Client: A phenylalanine sits on a loop of my target, an adenine-specific DNA methyltransferase, at a site built largely of strands and loops. I have a 63-residue helical minibinder for that site.

Target: MKYDIIYADPPWAYRQKGRGAAENHYPVMTTDELIRLPIRDIASDKAICFMWATFPNYMEAVRLMQAWGFEYKTAAFIWVKKYPKSDAHVVGMGAYTRANAEPLLIGISKATRAKQQVISRSIRQIVETNEPEVVEAPKEQHSKKPAIFRNKITELLGDVSRIELFARQRFPGWHAWGNEVESDIILPVQIG

Starting binder: MTREELKKLALAMLEASGFVSEPTLEILANFFEQLKESAGFSDEEVKAFAREFTEEEKERLAQ

Backbone model:
Amino acid sequence: MKYDIIYADPPWAYRQKGRGAAENHYPVMTTDELIRLPIRDIASDKAICFMWATFPNYMEAVRLMQAWGFEYKTAAFIWVKKYPKSDAHVVGMGAYTRANAEPLLIGISKATRAKQQVISRSIRQIVETNEPEVVEAPKEQHSKKPAIFRNKITELLGDVSRIELFARQRFPGWHAWGNEVESDIILPVQIG
Amino acid sequence: MTREELKKLALAMLEASGFVSEPTLEILANFFEQLKESAGFSDEEVKAFAREFTEEEKERLAQ
Repeated sequence: MKYDIIYADPPWAYRQKGRGAAENHYPVMTTDELIRLPIRDIASDKAICFMWATFPNYMEAVRLMQAWGFEYKTAAFIWVKKYPKSDAHVVGMGAYTRANAEPLLIGISKATRAKQQVISRSIRQIVETNEPEVVEAPKEQHSKKPAIFRNKITELLGDVSRIELFARQRFPGWHAWGNEVESDIILPVQIG
Repeated sequence: MTREELKKLALAMLEASGFVSEPTLEILANFFEQLKESAGFSDEEVKAFAREFTEEEKERLAQ
């Protein structure tokens, strides 16, 4: 089985700082461990990879996509998050507590020149939501992403084979792989 | 790039999407600053990123 869409929110190890790294209760992976996942075995020749990144790990995410066999292009979406201001307002960038944008990167399979066709031209790339961050488990910095992005990807590319990697819950129409769900595939555990 | 230049890029993106608000404009200007400061983008890479977004958004919405 090969997937046309690979959607991933990698558990970046950079969120484990200080003494917490040795005492972590949550699975994170180094970039080298992530690179050794055999994504090429499950990606179709025309697969498209969507990968969440942060700014400190932006180039790590690009490197990871490329190691998985995708050519990084840009961000397919920008998630604009808004949270209520604190009463202690500050001028400029300090007006929003946790007010941020997060990029969802896109990479195209290097396996062939064949490309998937965009089937919808009405999908906006800037996605604004006031949806609050899901409550994180202790020491876990990896929050869930809004469900709407799965729908936006499907609207963009159509009803093609699709899997979510590092999934924390299952969604209709998506296969899933992760430690917190019943996985549809087996990916070998990384050797560090 | 100055903050004002980054805000001009962000404004063009929001105008192409048909939605402009001052809070979102500031968040996108911050996004560009973080591309430079944390992700290592050059000024020209930020400009290219913004132009690509704006042109693709215009093309998608014009159809």

Consultant: That is the target's Phe55, which meets the binder's second helix. The structures and binding effects I describe may be believable, but all are computed, not measured.

Client: Should the binder swaps Phe41→Met, Glu52→Asn, Glu56→Thr and Arg60→Trp go into affinity maturation?

Consultant: Yes; predicted binding rises greatly. In helix 3, Arg60 touches only the target's Gln125, whereas Trp60 also reaches Ala76, Phe77, Val118 and Leu156, a nonpolar patch suited to a broad ring. Asn52 hydrogen-bonds to the target's Lys73 backbone, Thr56 settles against its Gln125, and Met41 keeps the loop's contact with its Tyr58. The tryptophan looks important, but the swaps share the credit. All four carry forward in the running best.

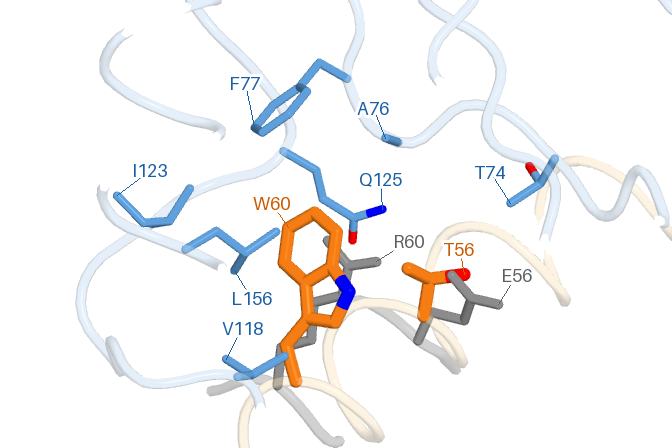
Arg60→Trp and Glu56→Thr near target Phe77, Gln125 and Leu156, with the old binder overlaid on the new pose, old side chains gray, new ones orange and target residues blue. These views use one predicted model apiece and draw its polar contacts as dashes; the text follows the consensus of the predictions, so the two can differ.

Client: Do Leu28→Ile, Phe31→Tyr, Met41→Asp and Asn52→Met compromise binding relative to the running best?

Consultant: Yes, severely, by prediction. In the running best, Leu28 and Phe31 lie against the target's Ile78, and Met41 against its Tyr58. Adding a hydroxyl and a charge at these nonpolar contacts could be costly, but the mutant has no reliable pose to show what happens.

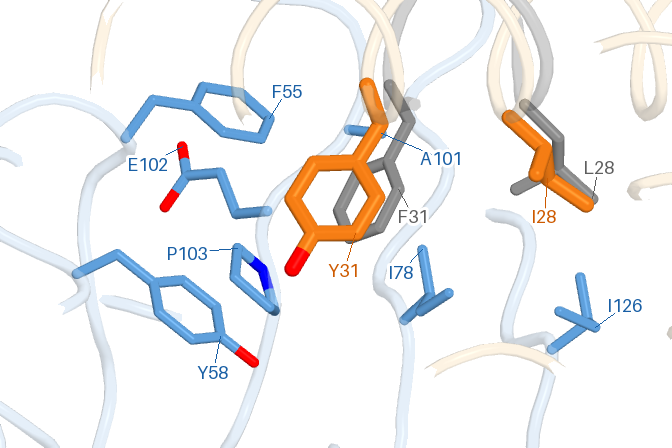
Phe31→Tyr and Leu28→Ile, overlaid on the earlier design's pose, near target Phe55, Ile78 and Pro103.

Client: Do Ser17→Asn and Phe31→Met confer improved recognition of the target?

Consultant: No, predicted recognition is far worse. From helix 2, Phe31 nestles among the target's Phe55, Ile78, Ala101 and Pro103; methionine loses Ala101 and Pro103. A flexible chain probably fills this hollow less well than a ring. Asn17 adds hydrogen bonds to the target's backbone without rescuing the mutant.

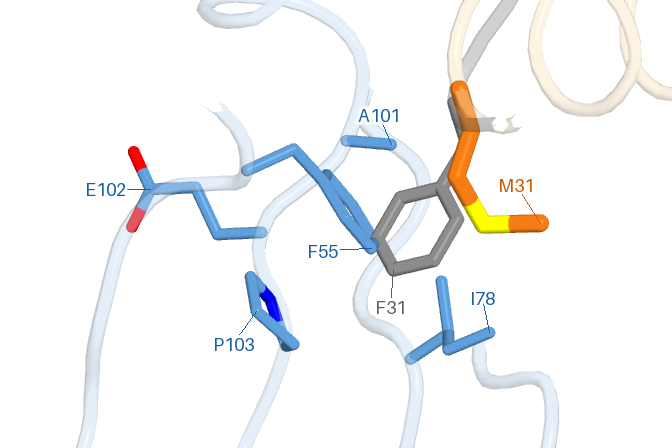
Phe31→Met among target Phe55, Ile78, Ala101 and Pro103.

Client: How do Phe19→Ser, Ser38→Glu, Phe53→Gln and Leu61→Asp alter the interaction?

Consultant: The modelled interaction is greatly diminished. Phe53, in helix 3, rests against the target's Ala75, Phe77, Ile78 and Ile126, and glutamine trades that nonpolar packing for hydrogen bonds. Ser19 loses the target's Glu128, Asp61 only grazes its Arg121, and the binder shifts, so the blame is hard to divide.

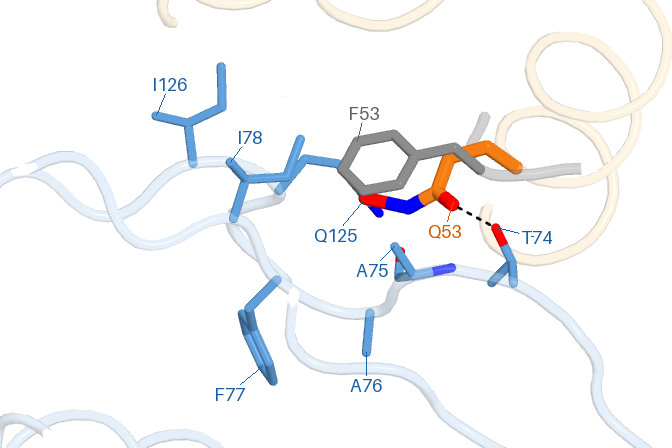
Phe53→Gln beside target Thr74, Phe77, Ile78 and Gln125.

Client: I only have budget for mutants that improve binding. Does Ser17→Asn with Phe53→Gln qualify?

Consultant: It doesn't; predicted binding drops sharply. Gln53 hydrogen-bonds to the target's Thr74 and Ala75, and Asn17 to its Gln125 and Ile126 backbone. These polar links apparently cannot replace the ring, perhaps because polar groups must give up water to form them.

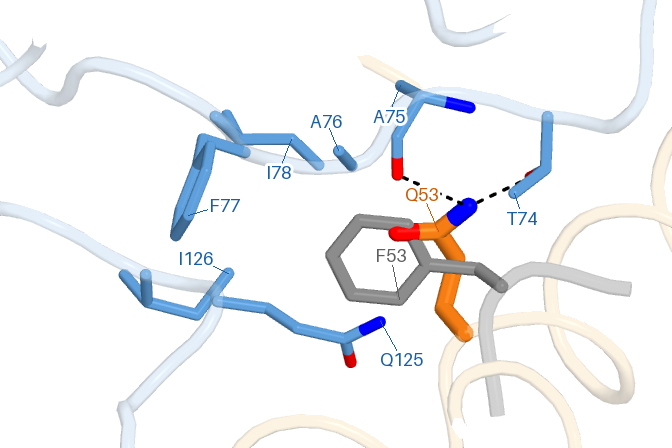
Phe53→Gln near target Thr74, Ala75 and Ile126.

Client: Should Leu28→Phe, Asn30→Phe, Phe31→Ile and Phe49→Ser go into maturation?

Consultant: No; they are expected to undermine binding badly. Phe28 adds the target's Ile126 and Phe30 leans on its Thr97, but Ile31 retains only its Phe55. In helix 3, Ser49 hydrogen-bonds to the target's Tyr72 while surrendering the old ring's packing against Tyr58, Thr74, Ala75 and Ile78. The new rings don't seem to make up for those removed.

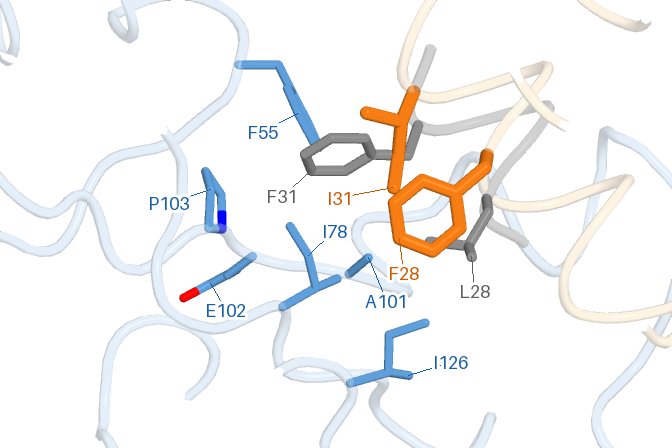
Phe31→Ile and Leu28→Phe near target Phe55, Ile78 and Ile126.

Client: Do Phe31→His, Gln34→Ile, Leu35→Tyr and Glu57→Tyr compromise binding?

Consultant: Yes, the predicted loss is large. His31 hydrogen-bonds to the target's Ala101 backbone but leaves Ile78 and Pro103, suggesting that a smaller, polar ring suits the hollow poorly. Ile34 also gives up a hydrogen bond to the target's Arg98. Tyr35 keeps leucine's partners, while Tyr57 exchanges a backbone hydrogen bond for packing.

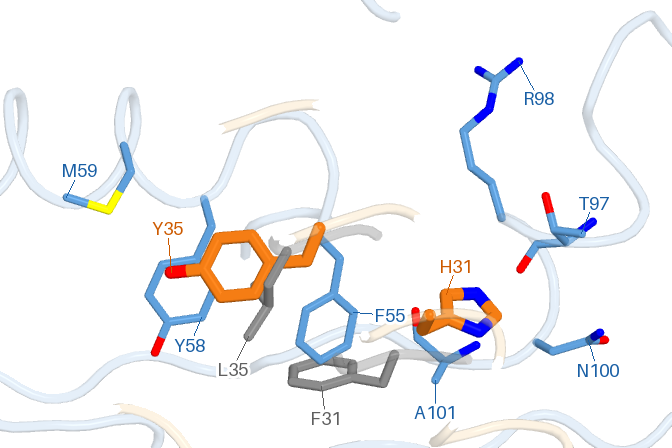
Phe31→His and Leu35→Tyr near target Phe55, Tyr58 and Ala101.

Client: Do Glu26→Gln and Met41→Ile improve recognition?

Consultant: No, computed recognition worsens. Gln26 gains the target's Tyr96, and Ile41 touches its Met59 as well as Tyr58. The binder's Phe53 loses a backbone hydrogen bond, but the contacts don't clearly explain the decline.

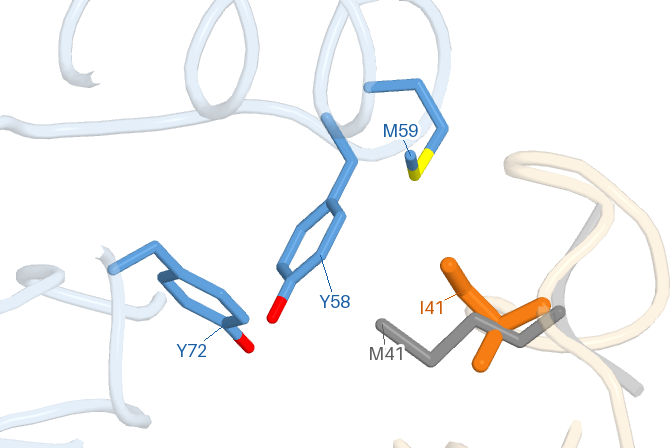
Met41→Ile beside target Tyr58, Met59 and Tyr72.

Client: How do Ser21→Asn and Phe53→Gln change the interaction?

Consultant: It is predicted to be much weaker. In the binder's loop, Asn21 turns glancing contacts into hydrogen bonds with the target's Lys82 and Glu128. However, both Gln53 and the unchanged Phe49 let go of the target's Ile78. Gln53 now accompanies a large loss in three different combinations, which points strongly to the missing ring.

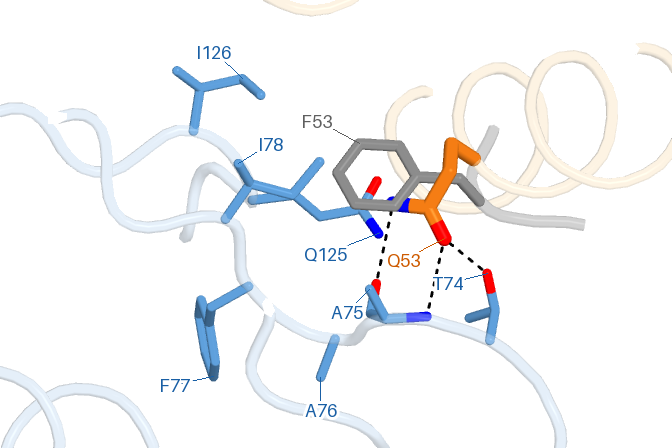
Phe53→Gln alongside target Thr74, Ala75 and Ile78.

Client: Does the mutant with Glu26→Ala, Ser38→Ala, Ala39→Leu and Phe49→Tyr earn a place in my budget?

Consultant: It doesn't; expected binding falls steeply. Tyr49 hydrogen-bonds to the target's Thr74 and Ala75 but loses Tyr58 and Ile78, so accommodating the hydroxyl may displace the ring. Leu39 adds the target's Met59, yet its bulk may crowd the binder's Met41, which loses its contact. Ala38 hardly reaches the target, and position 26 stays unengaged.

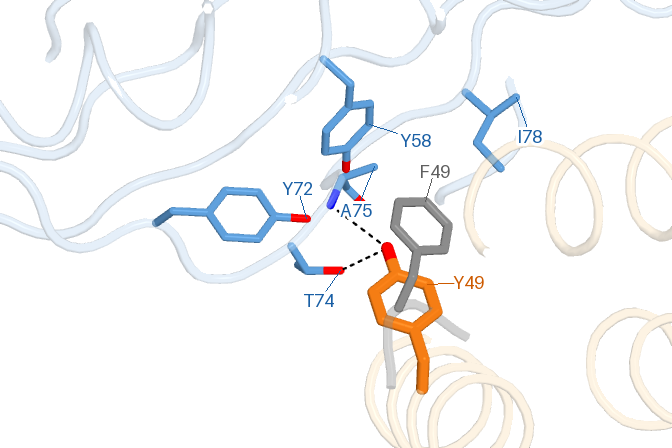
Phe49→Tyr near target Tyr58, Thr74, Ala75 and Ile78.

Client: Should Ser17→Tyr, Phe31→Val, Trp60→Phe and Gln63→Thr go into maturation?

Consultant: No; they lower predicted binding. Val31 reaches only the target's Phe55. In a shifted pose, Phe60 keeps the target's Ala76 and finds Thr74 and Ile106, but loses Phe77, Val118, Gln125 and Leu156. Tyr17 gains contacts while Thr63 sheds them. The smaller side chains at 31 and 60 are plausible culprits.

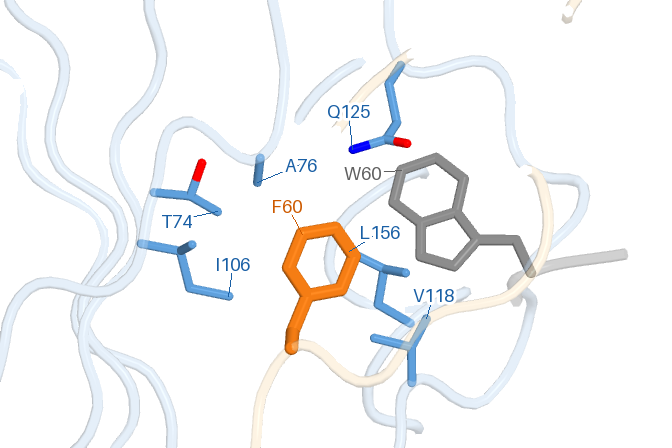
Trp60→Phe near target Ala76, Ile106 and Leu156, with the old binder overlaid on the new pose.

Client: Do Ala39→Gly and Gln63→Asn compromise binding?

Consultant: No, predicted binding roughly matches the running best, which stays unchanged. Gly39 loses the target's Tyr58, and the terminal Asn63 replaces packing against the target's Val118 and Arg121 with a hydrogen bond from its own backbone to Arg121. Both positions seem to tolerate modest changes, unless the effects cancel.

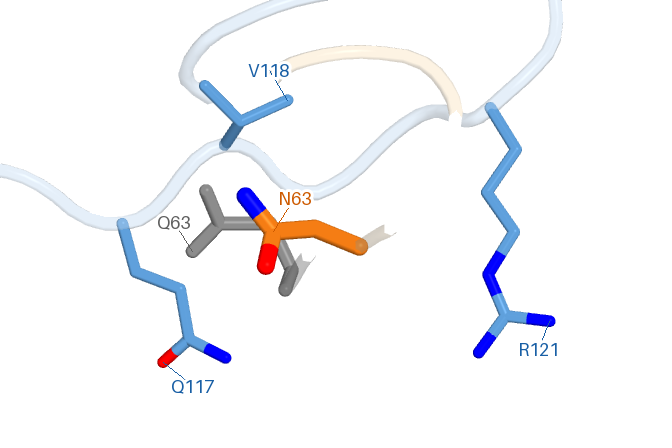
Gln63→Asn near target Gln117, Val118 and Arg121.

Client: Do Gln34→Arg and Glu57→Gln confer improved recognition?

Consultant: Yes, predicted recognition improves. Glu57 bonds to the target's Gln125 only through its own backbone. Gln57 keeps that link, adds hydrogen bonds to the target's Ile123 and Gln125 backbone, and lies against its Arg124. An amide can donate hydrogen bonds where a carboxylate cannot, which may explain the gain, though neither swap is isolated. Arg34 stays on the target's Phe55 but drops the bond to Arg98. Both swaps join the running best.

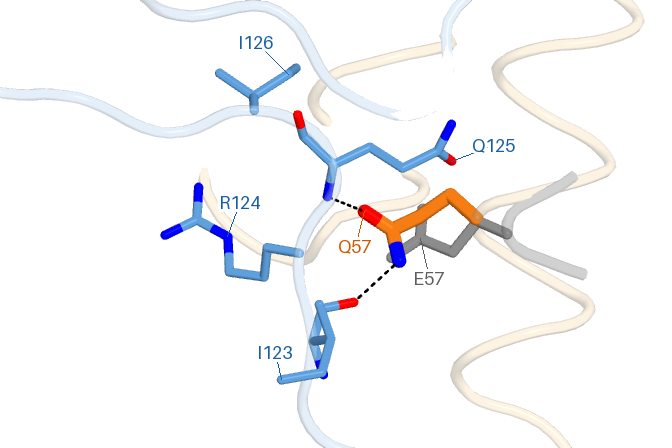
Glu57→Gln beside target Ile123, Arg124 and Gln125.

Client: How do Ser17→Asp, Phe49→Gln, Phe53→Val and Ala62→Trp alter the interaction?

Consultant: The computed interaction is heavily diminished. Phe49 and Phe53 both cover the target's Ala75 and Ile78, and neither polar Gln49 nor short Val53 does. The binder moves, and although Asp17 bonds to the target's backbone and Trp62 meets its Val118 and Arg121, these gains seem too small to offset the lost rings.

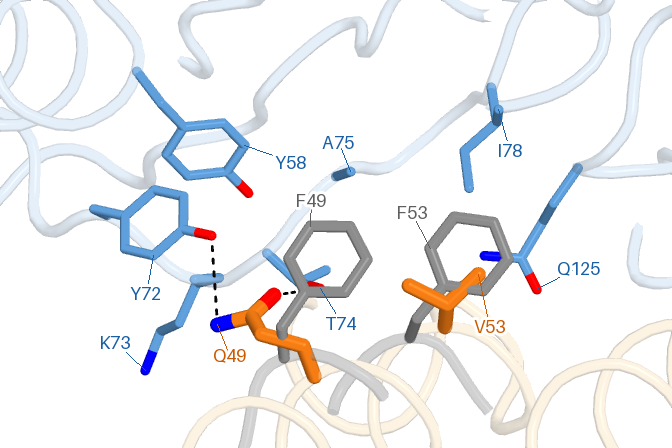
Phe53→Val and Phe49→Gln near target Tyr72, Thr74, Ile78 and Gln125.

Client: Does Arg34→Gly with Trp60→Asp qualify for my budget?

Consultant: It doesn't; modelled binding goes down. As the pose changes, Asp60 forms a salt bridge with the target's Arg121 but abandons Ala76, Phe77 and Leu156. That charge pair is probably worth less than the tryptophan's packing. Gly34 also mostly releases the target's Phe55 and may loosen helix 2.

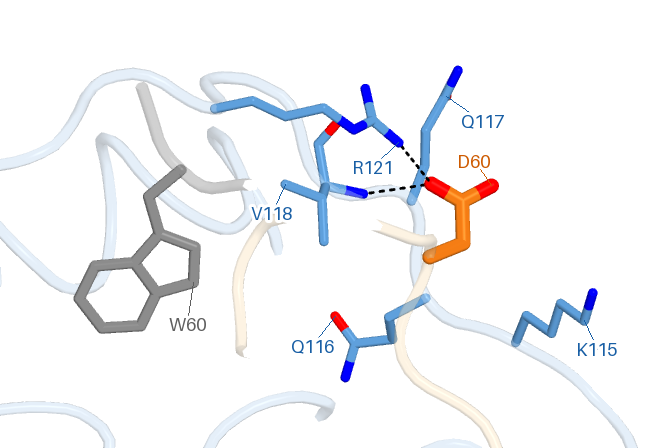
Trp60→Asp near target Lys115, Val118 and Arg121, with the old binder overlaid on the new pose.

Client: Should Ile27→Met, Phe31→Leu, Ala62→Thr and Gln63→Asp go into maturation?

Consultant: No; they are predicted to weaken binding. Leu31 keeps the target's Phe55 and Ala101 but misses Ile78 and Pro103, so being nonpolar appears insufficient there. Met27 trades the target's Lys82 for Met93, and Thr62 picks up the target's Arg121 as Asp63 releases it.

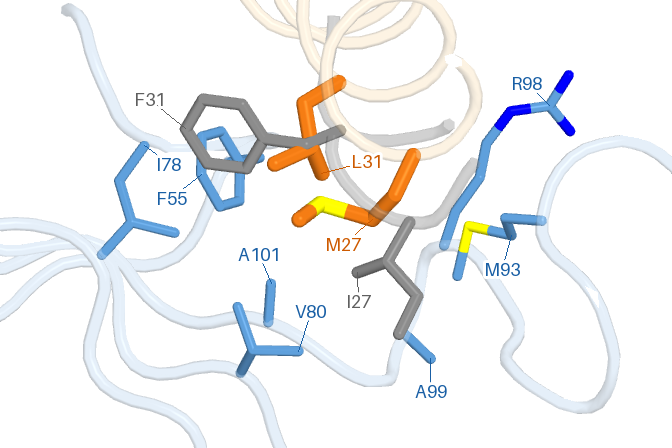
Phe31→Leu and Ile27→Met near target Phe55, Val80, Met93 and Ala101.

Client: Do Met13→Leu and Leu28→Val compromise binding?

Consultant: Yes, predicted binding suffers. Leu13, in helix 1, makes firmer contact with the target's Ile126, but Val28 no longer reaches its Ile78, probably because valine is shorter. The binder's Thr24 also loses a hydrogen bond to the target's Lys82.

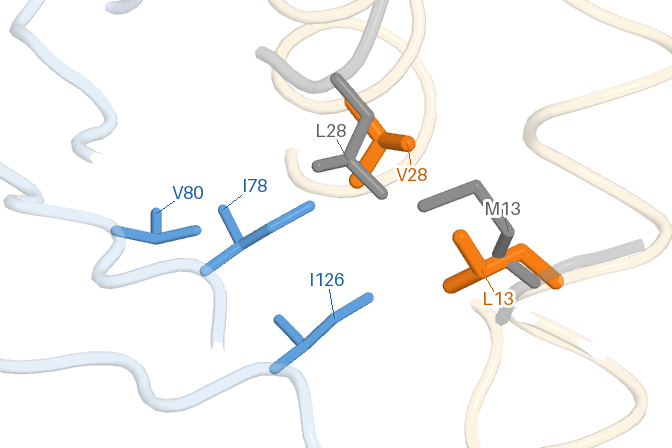
Leu28→Val and Met13→Leu near target Ile78, Val80 and Ile126.

Client: Which design comes out best overall?

Consultant: The one carrying Gln34→Arg, Phe41→Met, Glu52→Asn, Glu56→Thr, Glu57→Gln and Arg60→Trp. It is predicted to bind far better than the start, with a confidently modelled interface.

Final binder: MTREELKKLALAMLEASGFVSEPTLEILANFFERLKESAGMSDEEVKAFARNFTETQKEWLAQ

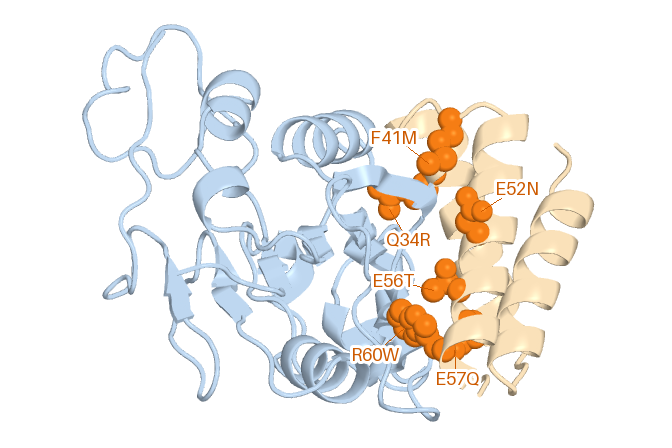
The whole final complex, with the target pale blue, the binder pale orange and side chains that differ from the start as orange spheres.

Client: What does this target want from a binder?

Consultant: The predictions favor a nonpolar core around the target's Ile78, made of phenylalanines at binder positions 31, 49 and 53 and leucine at 28. They also favor tryptophan at 60, spanning the target's Ala76, Phe77 and Leu156. Around that core, the favored design has neutral hydrogen-bonding side chains: Asn52 and Gln57 for the target's backbone, and Thr24 for its Lys82 and Glu128. The binder's Leu35 and Met41 cover the target's Tyr58.

Because the swaps come in groups, each preference is an inference. Still, the predictions argue against shrinking the core side chains, making them polar even by one hydroxyl, or counting on extra hydrogen bonds or a salt bridge to repay lost aromatic packing.